The starting design is a 72-residue minibinder, two helices joined by a loop, set against V-type ATP synthase subunit F from the TACK group.

Target sequence: MVNYMKIVAMGSQDFVAGLKLAGVSEGYVVHDPQDADAKLSTLIKRTDVTLILIEERYAIEISNFYDKYLKLKQPIVAIIPTGRVKEGVRDYMSELIKRTIGVEVVVK

Starting binder sequence: SSDEEKEEIIELLIEVMEDLSAIIAGLEEAVERLENSDLEDAEEAAEELEPIIDNLFKYYEKPEKQVKKLLQ

Structure prediction before any mutation:
């Protein structure tokens, strides 16, 4: 009987280490999109993998990622955005923190 | 200068918080996809994600507290 029990993380060293610290049981550190693609093609054939969490920076560099991985119903492949926050959003958060330093000193 | 070093630390902590928030959001979406799937072990996998998400929220709290402390 097939049993889909594992959640697998794939990405940079910091991404994998952080998710493993949080409780993800299996992780693969990758260094380029070719490495990620090769490991993904093997992982999707495993019957014990239910969910693959792949860091966005590698996923967006793999040709035909949607047709190969995202459209699969088993396993579920989820792209996790990290370090890819739009510059405008990042600037807004930076501005909010800077306003909080100044605003909280003056207003509060 | 000390003020410039403090600002750099705050910016790094904000980046950590943004990354953690993005990861948490992605995992919450994965839970939703598992719950809407027909996979035999989908509920079990979604349940396994819950403590992982909880741990990431806890990791988020530390830089948040440090930023508040530095902004005093």
């Amino acid at each position: 009987m097939v049993n889909y029990m594992k959640i697998v993380a794939m990405g940079s060293q910091d991404f994998v280490a952080g998710l493993k610290l949080a409780g993800v049981s299996e992780g693969y550190v990758v260094h380029d999109p070719q490495d990620a693609d090769a490991k993904l093609s093997t992982l999707i054939k495993r019957t014990d993998v239910t969910l693959i969490l792949i860091e966005e920076r590698y996923a967006i560099e793999i040709s035909n990622f949607y047709d190969k991985y995202l459209k699969l119903k088993q396993p579920i492949v989820a792209i996790i955005p990290t370090g890819r926050v739009k510059e405008g959003v990042r600037d807004y958060m930076s501005e909010l923190i800077k306003r909080t330093i100044g605003v909280e000193v003056v207003v509060k | 200068s000390s003020d410039e070093e403090k600002e750099e630390i705050i910016e790094l902590l904000i980046e950590v918080m943004e990354d953690l928030s993005a990861i948490i959001a992605g995992l919450e979406e994965a839970v939703e996809r598992l719950e809407n799937s027909d996979l035999e072990d989908a509920e079990e996998a979604a349940e396994e994600l819950e403590p992982i998400i909880d741990n990431l929220f806890k990791y988020y709290e530390k830089p948040e507290k440090q930023v508040k402390k530095l902004l005093q």

All structures here are computed, and each effect on binding is a judgement drawn from the modelled interface, with nothing measured.

The binder's first helix lies along the target's Phe15, Leu51, Leu53, Ile76 and Ile80 and forms salt bridges with Arg90. Its loop reaches the target's Met5 and Gln74, and its second helix crosses Ile7 and the stretch from Leu21 to Val24. Each step edits the baseline, the best design so far. Edited residues always belong to the binder, and the residues they touch belong to the target.

Step 1 changes leucine 39 to isoleucine and asparagine 55 to serine. Leu39 rests on Gln74 and Ile76, while Asn55 lies against Ala22 and hydrogen-bonds to its backbone. The pair is predicted to impair binding and is dropped. Ile39 adds Lys73, but Ser55 loses the hydrogen bond and the binder's Glu44 leaves Met5. Serine may be too short, although the two edits cannot be separated.

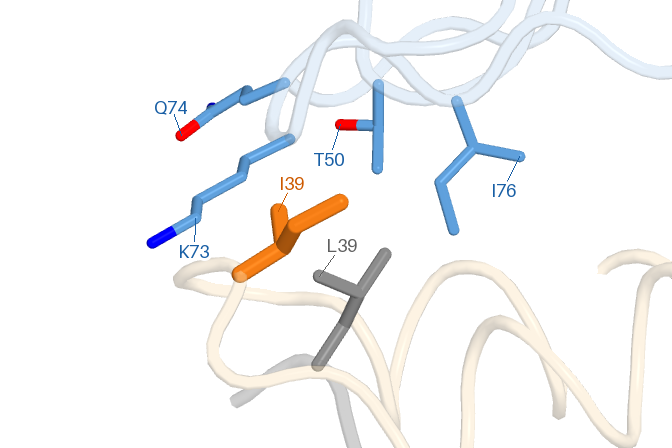
Leucine 39 to isoleucine, with the old side chain gray, the new one orange, and target Thr50, Lys73, Gln74 and Ile76 blue. The close-ups each come from a single predicted structure, whose polar contacts are dashed; only those that persist from model to model count as bonds in the text.

Step 2 changes leucine 27 to glutamine, where the leucine packs against Leu53. This is predicted to impair binding severely, and the baseline stays. The variant cannot be placed with confidence, probably because a polar amide is costly to bury against a hydrophobic strand.

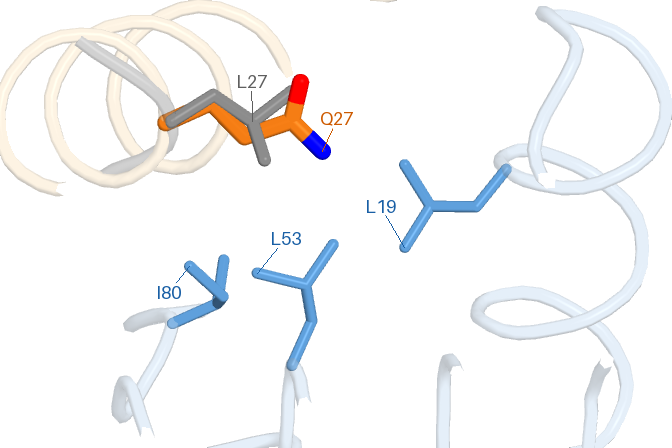
Leucine 27 to glutamine, overlaid on the baseline pose near target Leu19, Leu53 and Ile80.

Step 3 changes tyrosine 59 to phenylalanine. The tyrosine covers Leu21 and Ala22 and hydrogen-bonds to the Leu21 backbone. The edit is predicted to improve binding and enters the baseline. Phe59 covers the same residues without that bond, suggesting that the ring does the useful work and the hydroxyl does not repay the cost of shedding water.

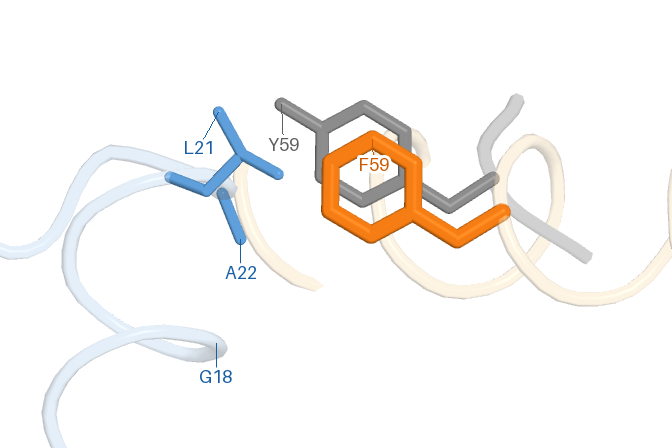
Tyrosine 59 to phenylalanine beside target Gly18, Leu21 and Ala22.

Step 4 changes leucine 39 to methionine, at the loop position touching Gln74 and Ile76. Binding is predicted to improve, so Met39 is carried forward. It retains both partners and also reaches Thr50, plausibly because its longer, unbranched chain can follow the surface more closely.

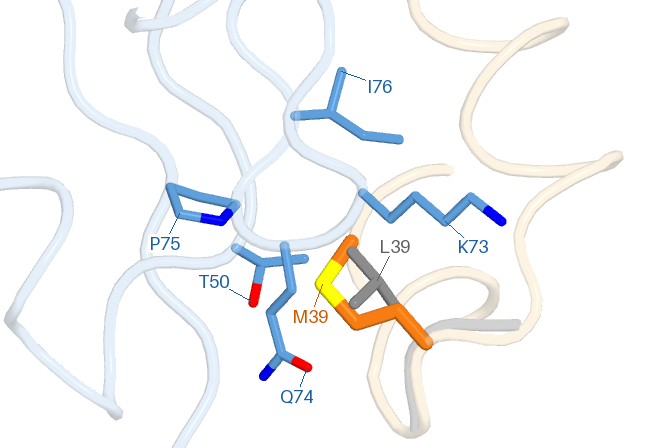
Leucine 39 to methionine among target Thr50, Gln74 and Ile76.

Step 5 changes glutamate 5 to proline, glutamate 8 to tyrosine, glutamate 44 to tyrosine and phenylalanine 59 to leucine. Glu5 touches Val107, Glu8 has no stable partner, Glu44 lies on Met5, and Phe59 covers Leu21 and Ala22. Together the edits are predicted to impair binding greatly and are discarded. The binder shifts: positions 5 and 8 make no lasting contact, Tyr44 only grazes Met5, and Leu59 merely brushes Ile97 and Thr100. Losing the ring and putting proline in a helix could both contribute.

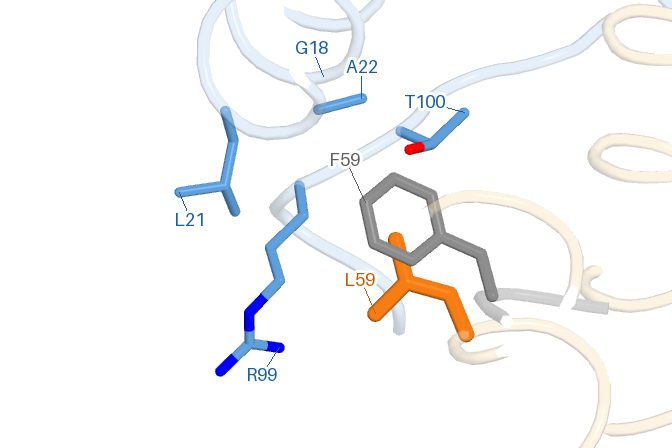
Phenylalanine 59 to leucine, with target Leu21, Ala22 and Thr100.

Step 6 changes isoleucine 9 to leucine, aspartate 19 to glutamine, methionine 39 to alanine and phenylalanine 59 to tyrosine. Ile9 has no regular partner, and Asp19 hydrogen-bonds to the Gly83 backbone. Met39 touches Thr50, Gln74 and Ile76, and Phe59 touches Leu21 and Ala22. The set is predicted to impair binding heavily and is not kept. In a shifted pose, Leu9 stays free, Gln19 moves to Val85 and Met93, Ala39 hardly reaches Gln74, and Tyr59 moves to Ile97, Thr100 and Ile101. Several anchors go at once, so no single edit can be blamed.

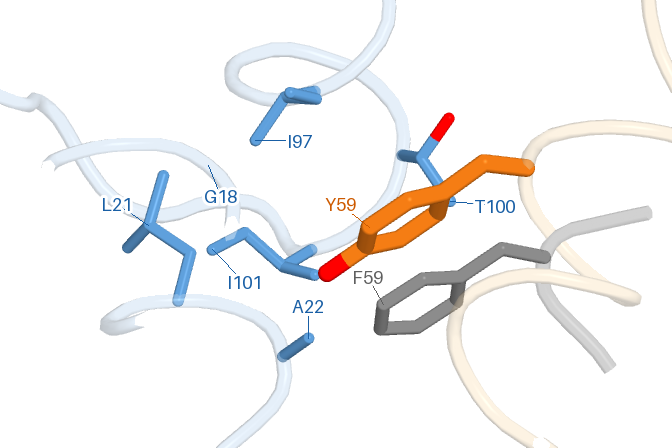
Phenylalanine 59 to tyrosine, with target Leu21, Ala22, Ile97, Thr100 and Ile101.

Step 7 changes glutamate 8 to phenylalanine, isoleucine 9 to arginine, alanine 30 to leucine and leucine 49 to glycine. The first two have no consistent target contact, whereas Ala30 sits on Leu51 and Leu49 on Ile7 and Leu51. The combination is predicted to impair binding sharply, leaving the baseline unchanged. No reliable pose emerges. Glycine removes a hydrophobic side chain and tends to destabilize helices, making it a plausible but unproven cause.

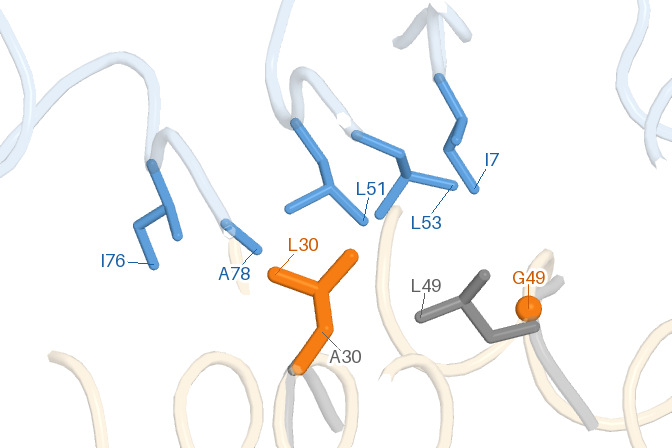
Alanine 30 to leucine and leucine 49 to glycine, overlaid on the baseline pose near target Ile7, Leu51 and Leu53.

Step 8 changes methionine 39 to lysine, replacing the residue that spans Thr50, Gln74 and Ile76. It is predicted to impair binding substantially, and methionine stays. Lys39 touches Lys73 and Ile76 and hydrogen-bonds to the backbone of Leu70 and Leu72. The binder moves, its Ile23 leaving Ile80 and Thr82 and its Asp19 nearing the like-charged Asp14. The charged tip may seek polar partners at the expense of packing elsewhere.

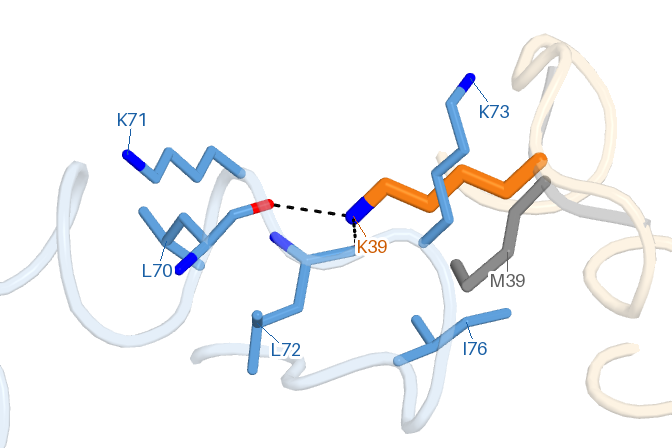
Methionine 39 to lysine near target Leu70, Leu72, Lys73 and Ile76.

Step 9 changes leucine 34 to methionine, where the leucine rests on Ile76. The edit is predicted to impair binding greatly and is dropped. Met34 still touches Ile76, but the pose changes. Although the first helix gains salt bridges to Arg90, the second loses contacts with Met5 and Ile7. Leucine's shape may help seat both helices together.

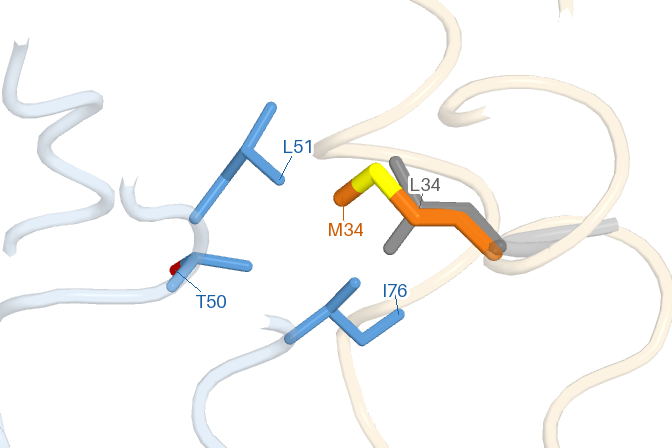
Leucine 34 to methionine beside target Thr50, Leu51 and Ile76.

Step 10 changes leucine 34 to valine, at the same contact with Ile76. This too is predicted to impair binding severely, so leucine remains. Val34 touches both Leu51 and Ile76, yet the binder's Ala45 and Glu48 again lose Met5. Hydrophobicity alone appears insufficient at this position.

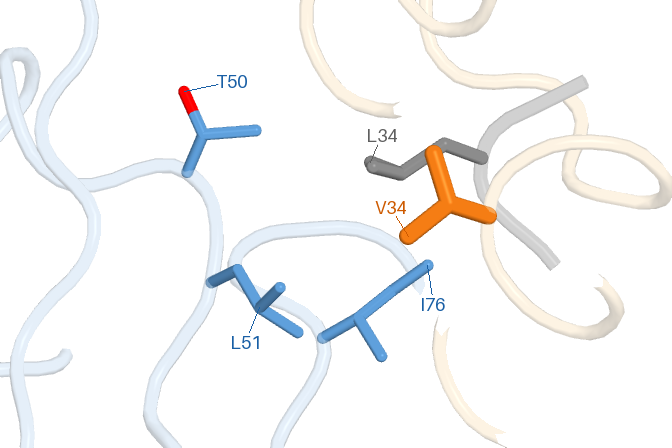
Leucine 34 to valine beside target Thr50, Leu51 and Ile76.

Step 11 changes isoleucine 52 to tyrosine. The isoleucine lies over Ala22, Gly23 and Val24. Binding is predicted to be greatly impaired, and the baseline holds. Tyr52 keeps these partners and adds a hydrogen bond to the Gly23 backbone, so the contacts do not explain the result.

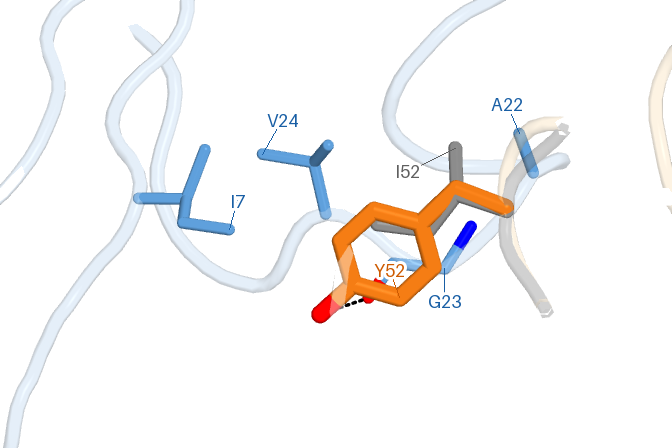
Isoleucine 52 to tyrosine over target Ala22, Gly23 and Val24.

Step 12 changes arginine 33 to glutamate. The arginine lies along Ile76 and hydrogen-bonds to the Val77 backbone. The charge reversal is predicted to impair binding heavily and is discarded. Glu33 still touches Ile76, but the bond disappears and the binder shifts. A likely reason is that glutamate is shorter and cannot donate a hydrogen bond to a backbone carbonyl.

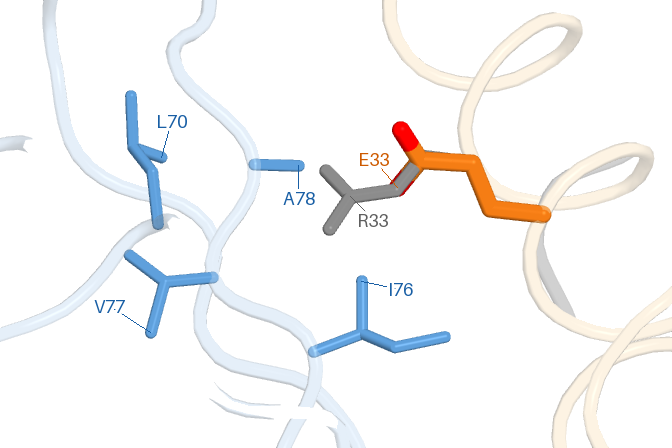
Arginine 33 to glutamate near target Leu70, Ile76 and Val77.

Step 13 changes isoleucine 9 to leucine, glutamate 44 to aspartate, leucine 49 to glutamine and isoleucine 52 to leucine. Ile9 is free of the target, Glu44 touches Met5, Leu49 touches Ile7 and Leu51, and Ile52 covers Ala22 to Val24. The edits are predicted to impair binding severely, and none is kept. The binder finds no dependable placement. As in step 7, Leu49 is lost, which hints at its importance without isolating it.

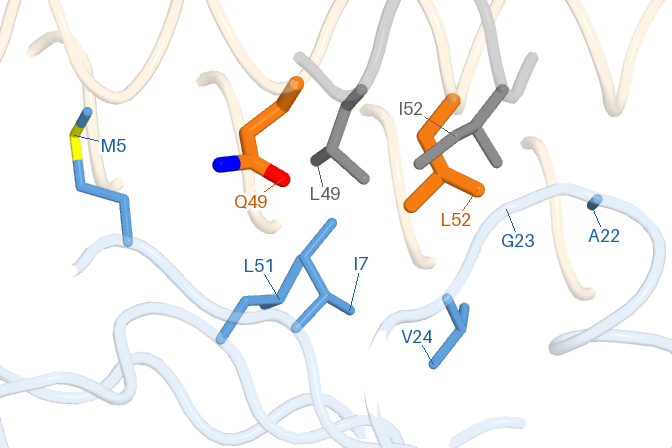
Isoleucine 52 to leucine and leucine 49 to glutamine near target Ile7, Ala22, Val24 and Leu51.

Step 14 changes alanine 30 to leucine and aspartate 41 to glycine. Ala30 sits on Leu51, and Asp41 on Met5. The pair is predicted to impair binding sharply and is set aside. Leu30 adds Ala78, while Gly41 only skims Met5 and Thr50. As the pose moves, the binder's Arg33 loses its Val77 bond and Met39 leaves Thr50 and Gln74. Either added bulk or a looser loop could be responsible.

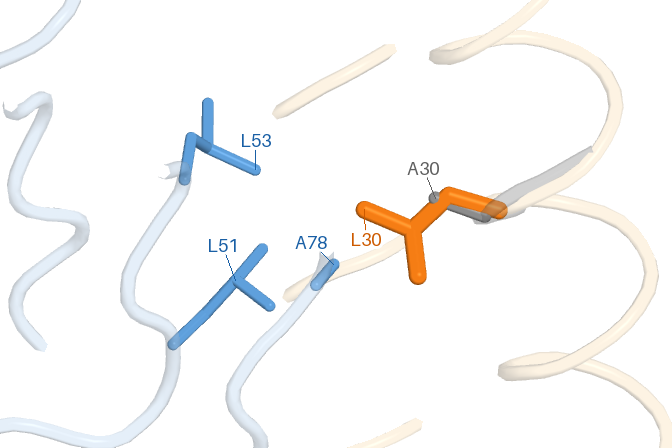
Alanine 30 to leucine against target Leu51, Leu53 and Ala78.

Step 15 changes isoleucine 52 to serine, again over Ala22, Gly23 and Val24. It is predicted to impair binding, so isoleucine stays. Ser52 touches only Ala22, hydrogen-bonding to its backbone, and in the shifted pose the binder's Glu48 leaves Ile7 and Leu49 leaves Leu51. Taken with the tyrosine result, this suggests that a hydrogen bond cannot replace a well-fitted aliphatic side chain here.

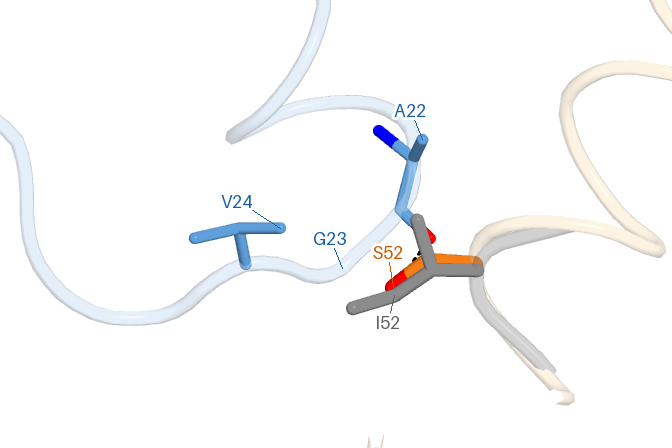
Isoleucine 52 to serine over target Ala22, Gly23 and Val24.

Step 16 changes serine 21 to leucine and glutamate 28 to tyrosine, neither of which has a stable target contact. The pair is predicted to improve binding and joins the baseline. The binder resettles with its Leu21 on Met93 and Ile97, while Tyr28 has no lasting partner. Its Met17 also gains Ile97, and its Glu18 bonds to Arg90 and Ser94. Covering this hydrophobic target helix may explain the gain, though neither edit is tested alone.

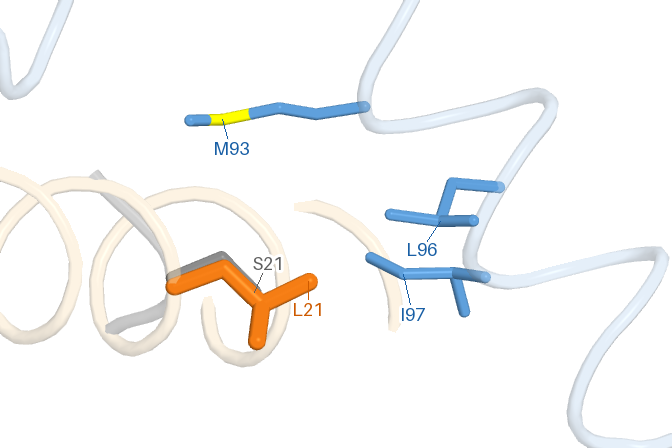
Serine 21 to leucine facing target Met93, Leu96 and Ile97.

Step 17 changes alanine 22 to serine, glutamate 61 to lysine, glutamate 64 to tyrosine and leucine 71 to arginine. The binder's Ala22 touches Pro81, Thr82 and Met93, Glu61 has no regular partner, Glu64 touches Ile101, and Leu71 touches Val103. The set is predicted to improve binding and becomes the baseline. In the new pose, Ser22 retains Pro81 and Thr82, Lys61 meets Ile101, Tyr64 lies on Val103, Glu104 and Val106, and Arg71 hydrogen-bonds to the Val107 backbone. The binder's Ile14 and Met17 also reach Val106. The benefit plausibly comes from holding the target's valine-rich tail, but belongs to the edits as a group.

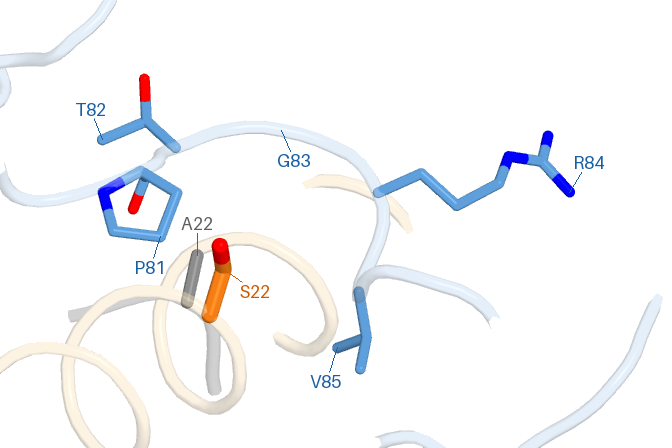
Alanine 22 to serine beside target Pro81, Thr82 and Gly83.

Step 18 changes tyrosine 60 to aspartate. The tyrosine packs against Ile97, Ile101 and Val103 and hydrogen-bonds to the backbone of Glu104 and Val106. This is predicted to impair binding greatly, and tyrosine is retained. Asp60 makes no steady contact, the binder shifts, and its Ile14 and Met17 lose Val106. A short, charged side chain probably cannot both cover the hydrophobic patch and pin the tail.

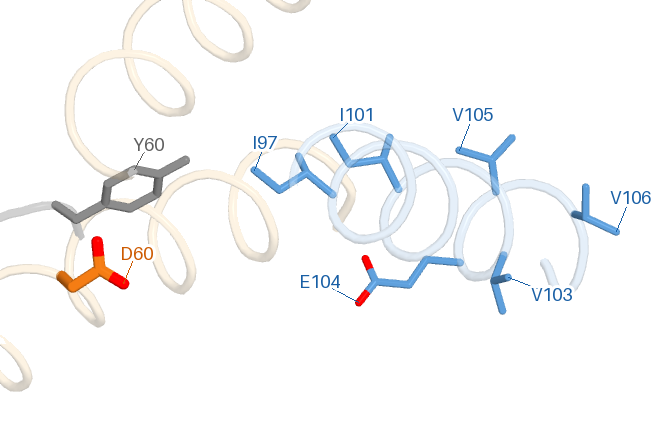
Tyrosine 60 to aspartate among target Ile97, Ile101, Val103, Glu104 and Val106.

Step 19 changes methionine 17 to asparagine and glutamate 48 to valine. Met17 lies on Val106, and Glu48 on Met5. Binding is predicted to be severely impaired, so the baseline stands. Val48 adds Ile7, but Asn17 loses touch with the target, and the displaced binder gives up further contacts with Val85 and Val106. Loss of the methionine's hydrophobic reach may be the cause, though valine also suits helices poorly.

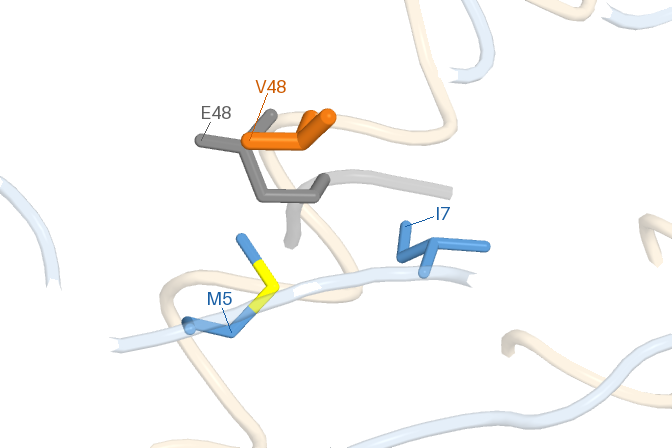
Glutamate 48 to valine near target Met5 and Ile7.

The best design is the one from step 17, which carries the edits of steps 3, 4, 16 and 17. It is predicted to bind far better than the start, and its interface is modelled with confidence.

Final binder sequence: SSDEEKEEIIELLIEVMEDLLSIIAGLYEAVERLENSDMEDAEEAAEELEPIIDNLFKFYKKPYKQVKKLRQ

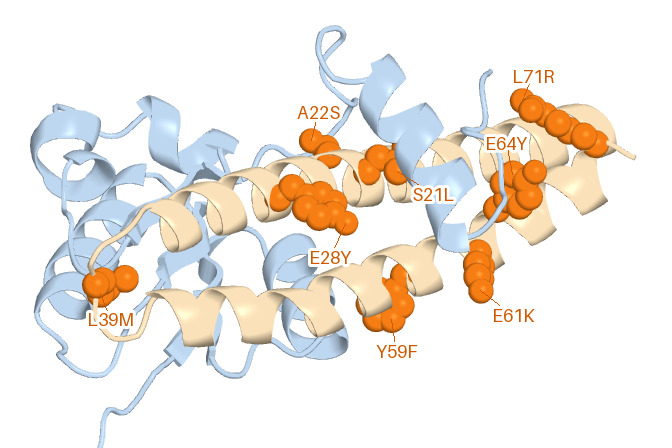
The final complex, with the target pale blue, the binder pale orange, and side chains that differ from the start as orange spheres.

Against this target, the predictions favor a hydrophobic face with closely matched side-chain shapes. On the target's strands, they favor binder Leu27 against Leu53, Leu34 against Ile76 and, less directly, Leu49 against Ile7 and Leu51. The binder's loop does best with a flexible, uncharged Met39 reaching Thr50. Over the target's Leu21 to Val24, they favor aliphatic Ile52 and the plain aromatic ring of Phe59.

Toward the target's C-terminus, the predictions favor binder Tyr60, which combines packing with backbone hydrogen bonds. Grouped edits also support binder Leu21 on Met93, Met17 and Tyr64 on Val106, and Arg71 at the Val107 backbone. The polar anchors of the modelled interface include binder Arg33 at the Val77 backbone, Asp19 at Gly83, Asn55 at Ala22 and Glu18 at Arg90, with only Arg33 tested alone.

The predictions disfavor polar or charged replacements at binder positions 27, 39, 52 and 60, charge reversal at 33, and even methionine or valine at 34. An added contact or hydrogen bond is no assurance of better predicted binding, particularly when it moves the binder off its other anchors.